# Swapping side chains in an antibody against F1RD40

The target is the protein with UniProt accession F1RD40, possibly just one domain of it: FNISVQSGYEAISQELCVVTCLKDLTSVVDIKTSSRPAMIGSLTDGSTETFWESGDEDKNKTKSITISCVKGINASYVSVHVDNSRDIGNKVTSMIFLCGKAVEDLCRIKQIDLDSRHMGWVTSELPGGDHHVIKIELKGPENTLRVRQVKVLGWKEGESIKIAGQISASVAQQKNCEA

The starting antibody Fv, with each chain numbered sequentially: VH: QVQLVQSGAEVKKPGASVKVSCKASGYTFTSYDIHWVRQATGQGLEWMGWMNPYSGDTYYAQKFQGRVTMTRNTSISTAYMELSSLRSEDTAVYYCAREGIDFPYFDYWGQGTTVTVSS VL: QSVLTQPPSVSAAPGQKVTISCSGSSSNIGDKYVHWYQQLPGTAPKLLIYDNNKRPSGIPDRFSGSKSGTSATLGITGLQTGDEADYYCGTMDNSLSHGVVFGGGTKLTVL

Folding the sequences together gives this model.
Amino acid sequence: FNISVQSGYEAISQELCVVTCLKDLTSVVDIKTSSRPAMIGSLTDGSTETFWESGDEDKNKTKSITISCVKGINASYVSVHVDNSRDIGNKVTSMIFLCGKAVEDLCRIKQIDLDSRHMGWVTSELPGGDHHVIKIELKGPENTLRVRQVKVLGWKEGESIKIAGQISASVAQQKNCEA
Amino acid sequence: QVQLVQSGAEVKKPGASVKVSCKASGYTFTSYDIHWVRQATGQGLEWMGWMNPYSGDTYYAQKFQGRVTMTRNTSISTAYMELSSLRSEDTAVYYCAREGIDFPYFDYWGQGTTVTVSS
Amino acid sequence: QSVLTQPPSVSAAPGQKVTISCSGSSSNIGDKYVHWYQQLPGTAPKLLIYDNNKRPSGIPDRFSGSKSGTSATLGITGLQTGDEADYYCGTMDNSLSHGVVFGGGTKLTVL
């Protein structure tokens, strides 16, 4: 059993990266918002001072962020940062996480409800399996809502996993999203 | 397969009304908005409005306010566009188009219905 | 007069490449997704590019889209005689009645 190992415990998130060799893949996935694509850069700029605000393209449809992974990119977690204490007229009070092979074939993973003063990251673990699309449906009490950051954690196929400080052949399990 | 099949060509006199039908198949009719777009001979595309088949809600381009009505019959998966007080400049091909899953792009179009207004 | 401005015609030989521009404003292209439609002679329009640069299933990768500022561009490489058509950009617009606007269309001739 040969393993090529690359550093996977870079501090790209909480301490869990050391064990699982997760990387911040946000810059290598395609991120689409349901409206106002000119503001997508605010989701990936590393700043919680900027925001994406939903716009008229949504009409009366559910507002969303869609993440598409090319072949070889395996997302394990998705995290969304909102700040309802600052975004008083643009709150996010519910998030529904979905994934699947294509945007028209998504399965609901979970729903996370947020109080009206929530500030911080909301994280969903993604099931293993053959999923290339992640969708986050966003709900709030106002006509528009704001999201301040999105991050995707996972691994790239063909990259080595580095387990720092350990000689053991015990390897973190690699999982695909489950359907 | 997604398919939008429109009613046949119409010849009308000025002042009359026309009602064009658009029968949808191959998908859940109430889940996607239907738009209407027209095209006069040798001209570009002109957007007329949209209709939400679930709720019946509509939004009309200002140019057609008061003359256009968009409706549907969900039991037969059919959308309708009625244009009244017809004029010669209403002579065009009228298309129904399905809005994409998240956004107002038109991923499937009907074959078009020619409406000729002549005296 | 169209809110979105396209050249009325472009032409190129088979195998070559061509670009078609679509110029708008901050109330449309600058703020919104841009979509492209191909209309072959005597047929209904067909979706060619959506959400600025994405291709529907069945559209070959020689068709591409991009957007910069208030302008969008459709690119076609490896031109074929079957590409002769009218091409339209479309988007939403905040400053007109709430809805969709199209460019005036560009006729592509393959010589």

All structures and binding outcomes here are computer predictions, not measurements.

## Around the target's E57 and K59

Q: The starting antibody is the first working design. What does the swap light M92T, in CDR-L3, do to it?

A: Predicted affinity holds about level, so methionine stays. Threonine rests against the target's E57, as methionine does. Nearby, light K32 gains a salt bridge to that glutamate while light Y33 loses its backbone hydrogen bond to it, changes that may offset each other.

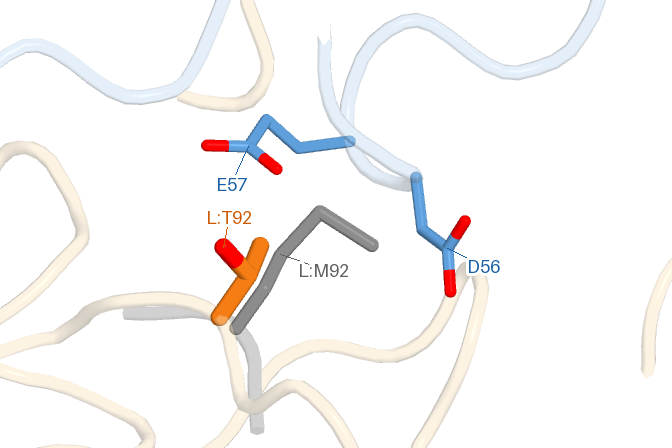
Light M92T, with the old side chain in gray, the new one in orange and target residues D56 and E57 in blue. In every panel, a dashed line is a polar contact in that particular model; the discussion ignores those that don't recur across predictions.

Q: Heavy E99D shortens an acidic side chain in CDR-H3 by one carbon. How does the design respond?

A: Predicted affinity falls sharply, and the swap is dropped. The glutamate forms salt bridges with the target's loop lysines K59 and K61. With aspartate, the antibody cannot be placed reliably on the target. Since the charge is unchanged, reach is probably what matters.

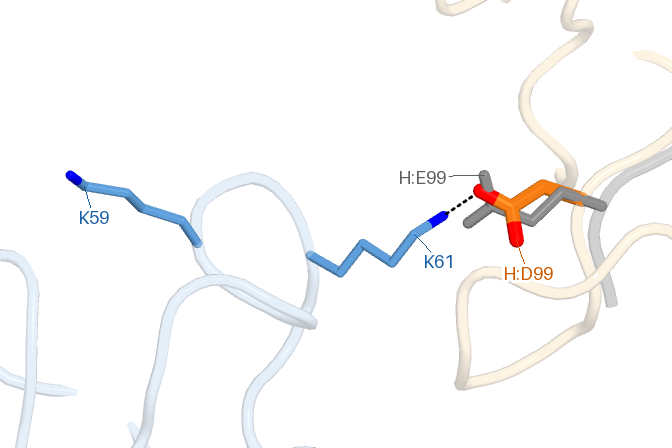
Heavy E99D beside target residues K59 and K61.

Q: What happens with light Y33H, in CDR-L1?

A: There is a large fall in predicted affinity, so tyrosine remains. It lies against the target's K32, T33 and P37 and hydrogen-bonds to the backbone of that threonine. The histidine variant yields no dependable structure, but its smaller ring plausibly cannot span this patch.

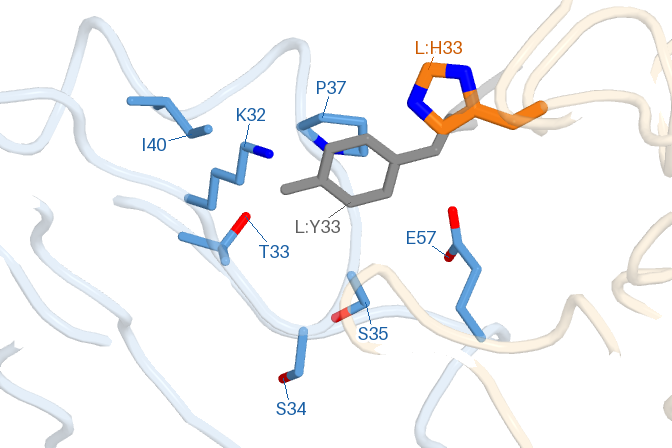
Light Y33H with target residues including K32, T33, P37 and E57.

Q: Heavy W50F trades one aromatic residue for another in CDR-H2. What follows?

A: Predicted affinity falls steeply, and the working design is unchanged. Tryptophan presses against the target's K59, and a broad ring is a good partner for lysine's long hydrocarbon stem. Phenylalanine is smaller and has no polar group. Either difference could matter, but the modelled complex is too uncertain to tell.

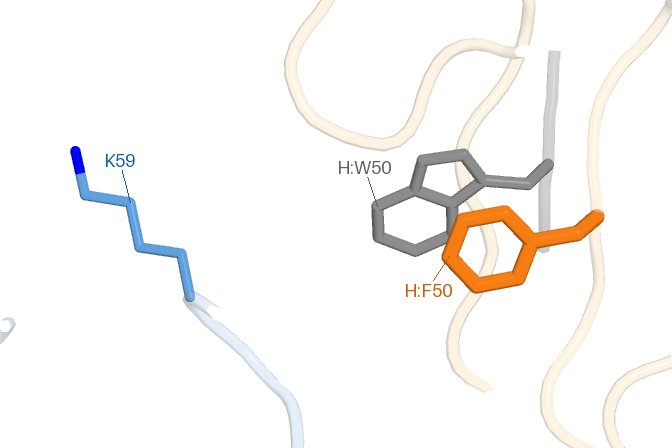
Heavy W50F next to target residue K59.

Q: Light K32Q replaces a charged side chain in CDR-L1 with a neutral one. Where does that leave the design?

A: Far lower in predicted affinity, so lysine is kept. It leans on the target's E57, and no trustworthy arrangement emerges for glutamine. A positive charge probably suits this acidic patch, even though it makes no salt bridge in the working design.

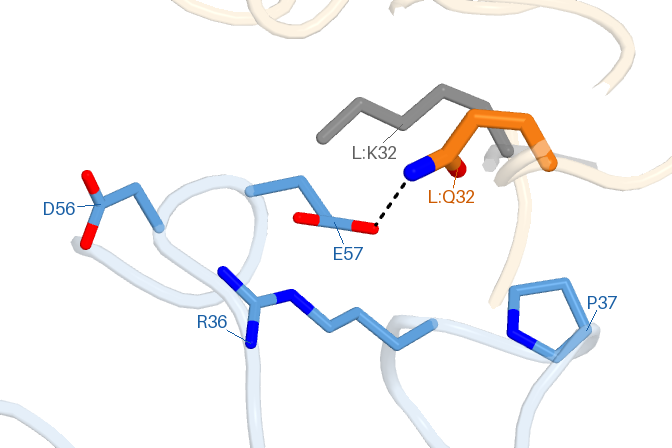
Light K32Q among target residues R36, P37, D56 and E57.

## CDR-L3 and CDR-H2, facing the target's D56 to N60

Q: What comes of putting a bulky ring into CDR-L3 with light M92W?

A: Predicted affinity rises, and this becomes the working design. Methionine meets only the target's E57, whereas tryptophan covers D56, E57 and K59 and hydrogen-bonds to D56. Light K32 also gains a salt bridge to the target's E57. That bridge appears with light M92T too, without benefit, so the ring's own contacts are the likelier cause.

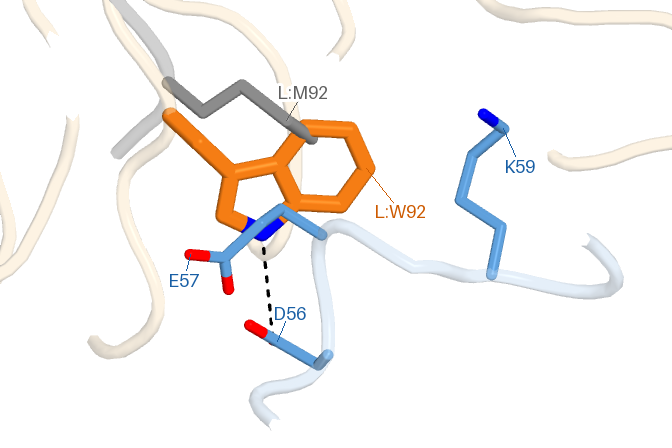
Light M92W with target residues D56, E57 and K59.

Q: With light W92 in place, how does heavy W50Y fare?

A: Predicted affinity is about the same, and tryptophan stays. Tyrosine preserves the contact with the target's K59. Unlike phenylalanine, it shares with tryptophan a polar group on an aromatic frame, which may help. The contacts do not settle this, and the two swaps are made on different working designs.

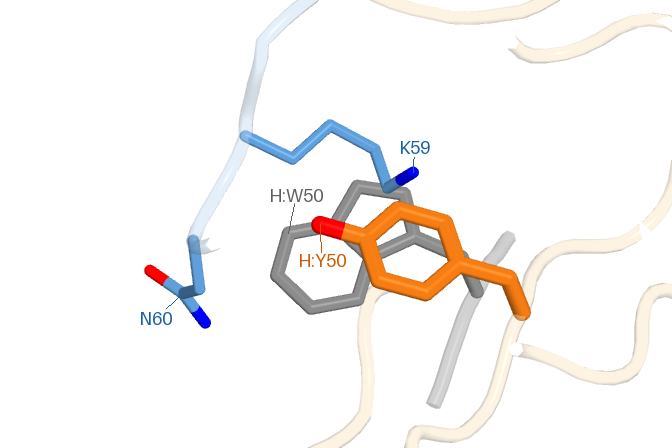
Heavy W50Y beside target residues K59 and N60.

Q: This step is light N94S, in CDR-L3. What does the smaller polar side chain do?

A: It raises predicted affinity, and serine joins the working design. Asparagine only grazes the target's R36 and D56, while serine makes a hydrogen bond to D56. Its short side chain seems to put a hydroxyl at a suitable distance from the carboxylate.

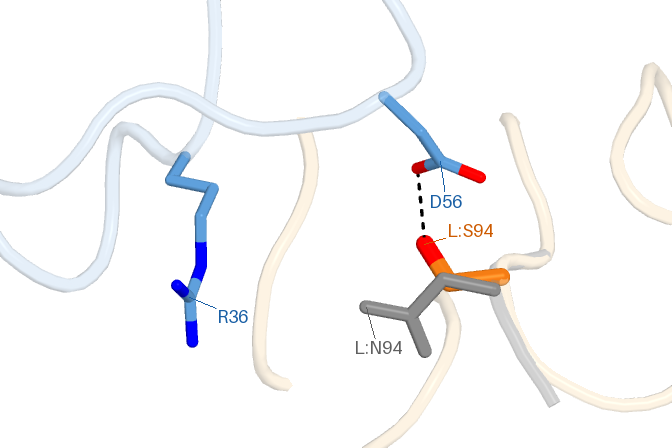
Light N94S near target residues R36 and D56.

## Aromatics along the target's K32 to P37

Q: Heavy F103W enlarges a ring in CDR-H3. What is the result?

A: Predicted affinity falls, and the swap is set aside. In the working design, phenylalanine sits against the target's E57. Tryptophan keeps that contact and spreads onto the target's S34, S35 and P37. Other contacts form elsewhere, but light D31 loses its salt bridge to the target's R36. The bulk may shift the neighbouring loops at a cost that the extra contact does not repay.

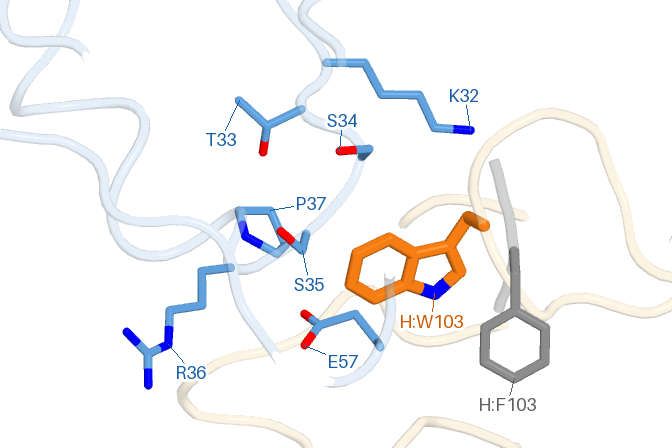
Heavy F103W with target residues including S34, S35, R36, P37 and E57.

Q: How about light Y33Q, which puts a flexible amide in place of a ring?

A: The fall in predicted affinity is large, so tyrosine stays. Glutamine still touches the target's P37, but gives up the packing against target K32 and the hydrogen bond to the backbone of target T33. Heavy D102 also switches its salt bridge from the target's K135 to the target's K32. Together with the histidine result, this suggests that the site needs tyrosine's full length and shape.

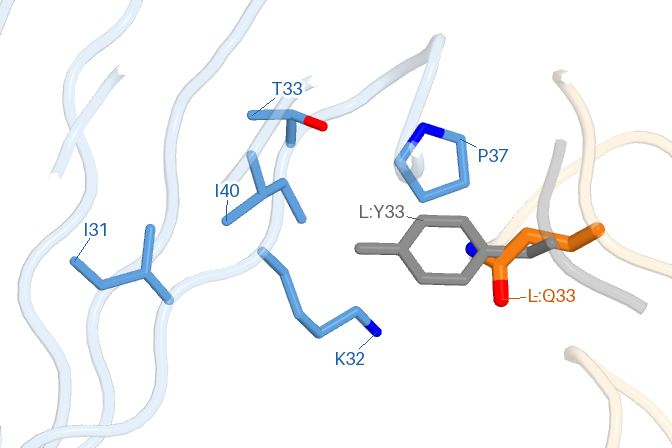
Light Y33Q among target residues I31, K32, T33, P37 and I40.

Q: Heavy F103Y adds a hydroxyl to the CDR-H3 ring. What effect does it have?

A: Predicted affinity rises, and the swap is carried forward. Tyrosine stays against the target's E57, hydrogen-bonds to it and also reaches target S34. The backbone of heavy I101 gains a hydrogen bond to the target's K32, but it does so with heavy F103W as well. The likelier advantage is therefore a hydroxyl that engages the glutamate without tryptophan's bulk.

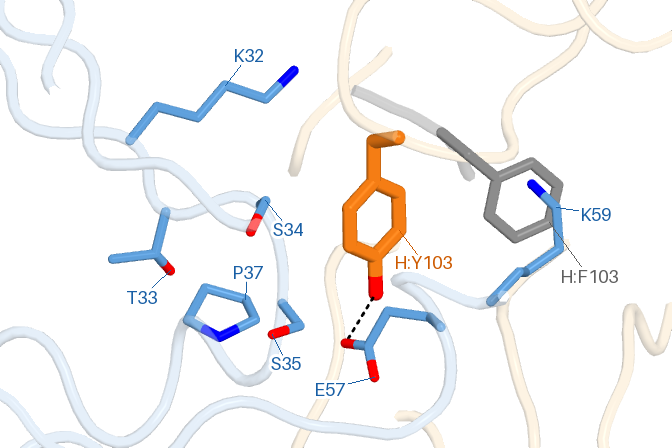
Heavy F103Y with target residues including K32, S34 and E57.

## Charged and polar partners of the target's D56 to K61

Q: What happens when heavy D33M puts a nonpolar side chain in place of an acid in CDR-H1?

A: Predicted affinity barely moves, and aspartate is retained. Its salt bridge to the target's K59 gives way to methionine packing against target K61. Heavy W50 likewise shifts from K59 to K61, and heavy N52 and D57 lose their hydrogen bonds to target N60. The new packing, along with a backbone hydrogen bond between light D31 and target A38, may compensate.

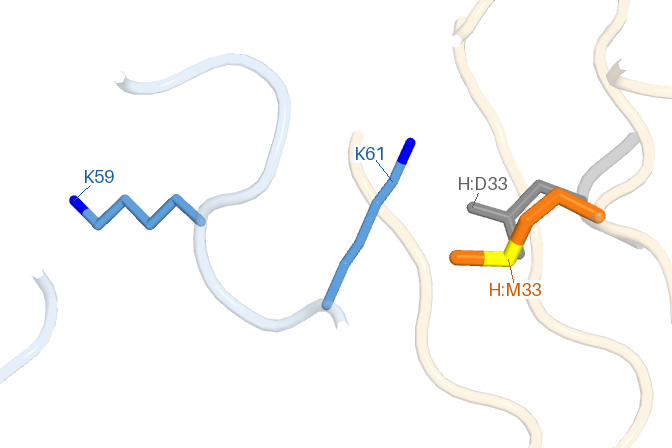
Heavy D33M beside target residues K59 and K61.

Q: Light S94W exchanges a small side chain in CDR-L3 for a large one. How does it compare?

A: Predicted affinity is essentially unchanged, so serine stays. Tryptophan merely brushes the target's D56, and serine's hydrogen bond is gone. The contacts do not explain why this costs so little, which cautions against crediting that bond alone for the rise with light N94S.

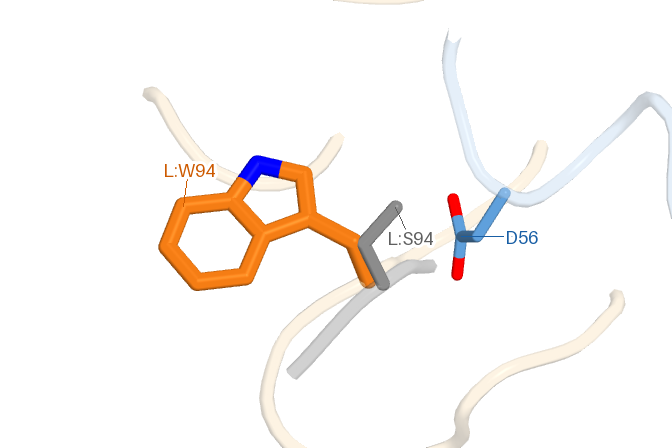
Light S94W next to target residue D56.

Q: What does light K32N, a short neutral amide in CDR-L1, do to the working design?

A: Predicted affinity falls a long way, and the swap is not kept. Here lysine forms salt bridges with the target's D56 and E57, despite lying near the target's positive R36. Asparagine only skims target P37 and E57, and its neighbours light D31 and Y33 lose their bonds to target R36 and T33, respectively. As with glutamine, the missing charge is a likely cause.

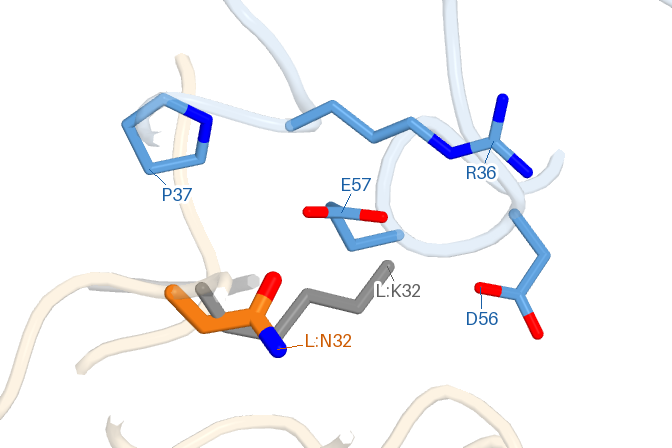
Light K32N among target residues R36, P37, D56 and E57.

## The whole interface

The best design combines light M92W/N94S with heavy F103Y. Its predicted affinity is far above that of the start, and its interface is modelled with confidence.

Its sequence: VH: QVQLVQSGAEVKKPGASVKVSCKASGYTFTSYDIHWVRQATGQGLEWMGWMNPYSGDTYYAQKFQGRVTMTRNTSISTAYMELSSLRSEDTAVYYCAREGIDYPYFDYWGQGTTVTVSS VL: QSVLTQPPSVSAAPGQKVTISCSGSSSNIGDKYVHWYQQLPGTAPKLLIYDNNKRPSGIPDRFSGSKSGTSATLGITGLQTGDEADYYCGTWDSSLSHGVVFGGGTKLTVL

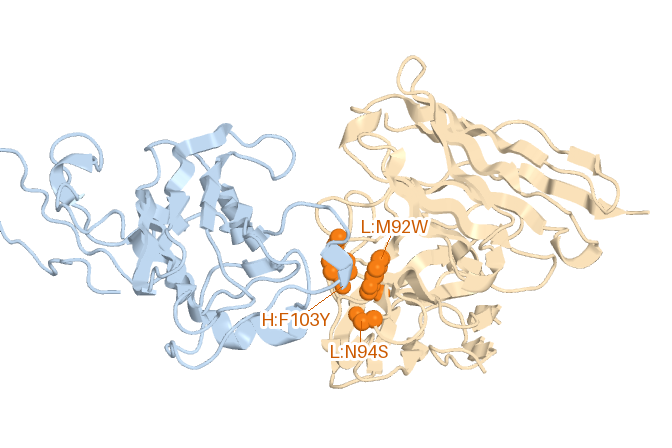
The final complex, with the target in pale blue, the antibody in pale orange and the side chains that differ from the start as orange spheres.

The predictions favor long, oppositely charged partners for the target's charged patches: lysine at light 32 for D56 and E57, and glutamate at heavy 99 for K59 and K61. They also favor aromatics that carry a polar group. These are tyrosine at light 33 against target K32, T33 and P37, tryptophan at light 92 over target D56 and E57, tyrosine at heavy 103 beside target E57, and tryptophan or tyrosine at heavy 50 on target K59.

Heavy 33 is more forgiving and accepts aspartate or methionine. At light 94, serine is preferred to asparagine, and tryptophan does about as well as serine. The predictions argue against neutral amides at light 32, aspartate at heavy 99, histidine or glutamine at light 33, phenylalanine at heavy 50 and tryptophan at heavy 103.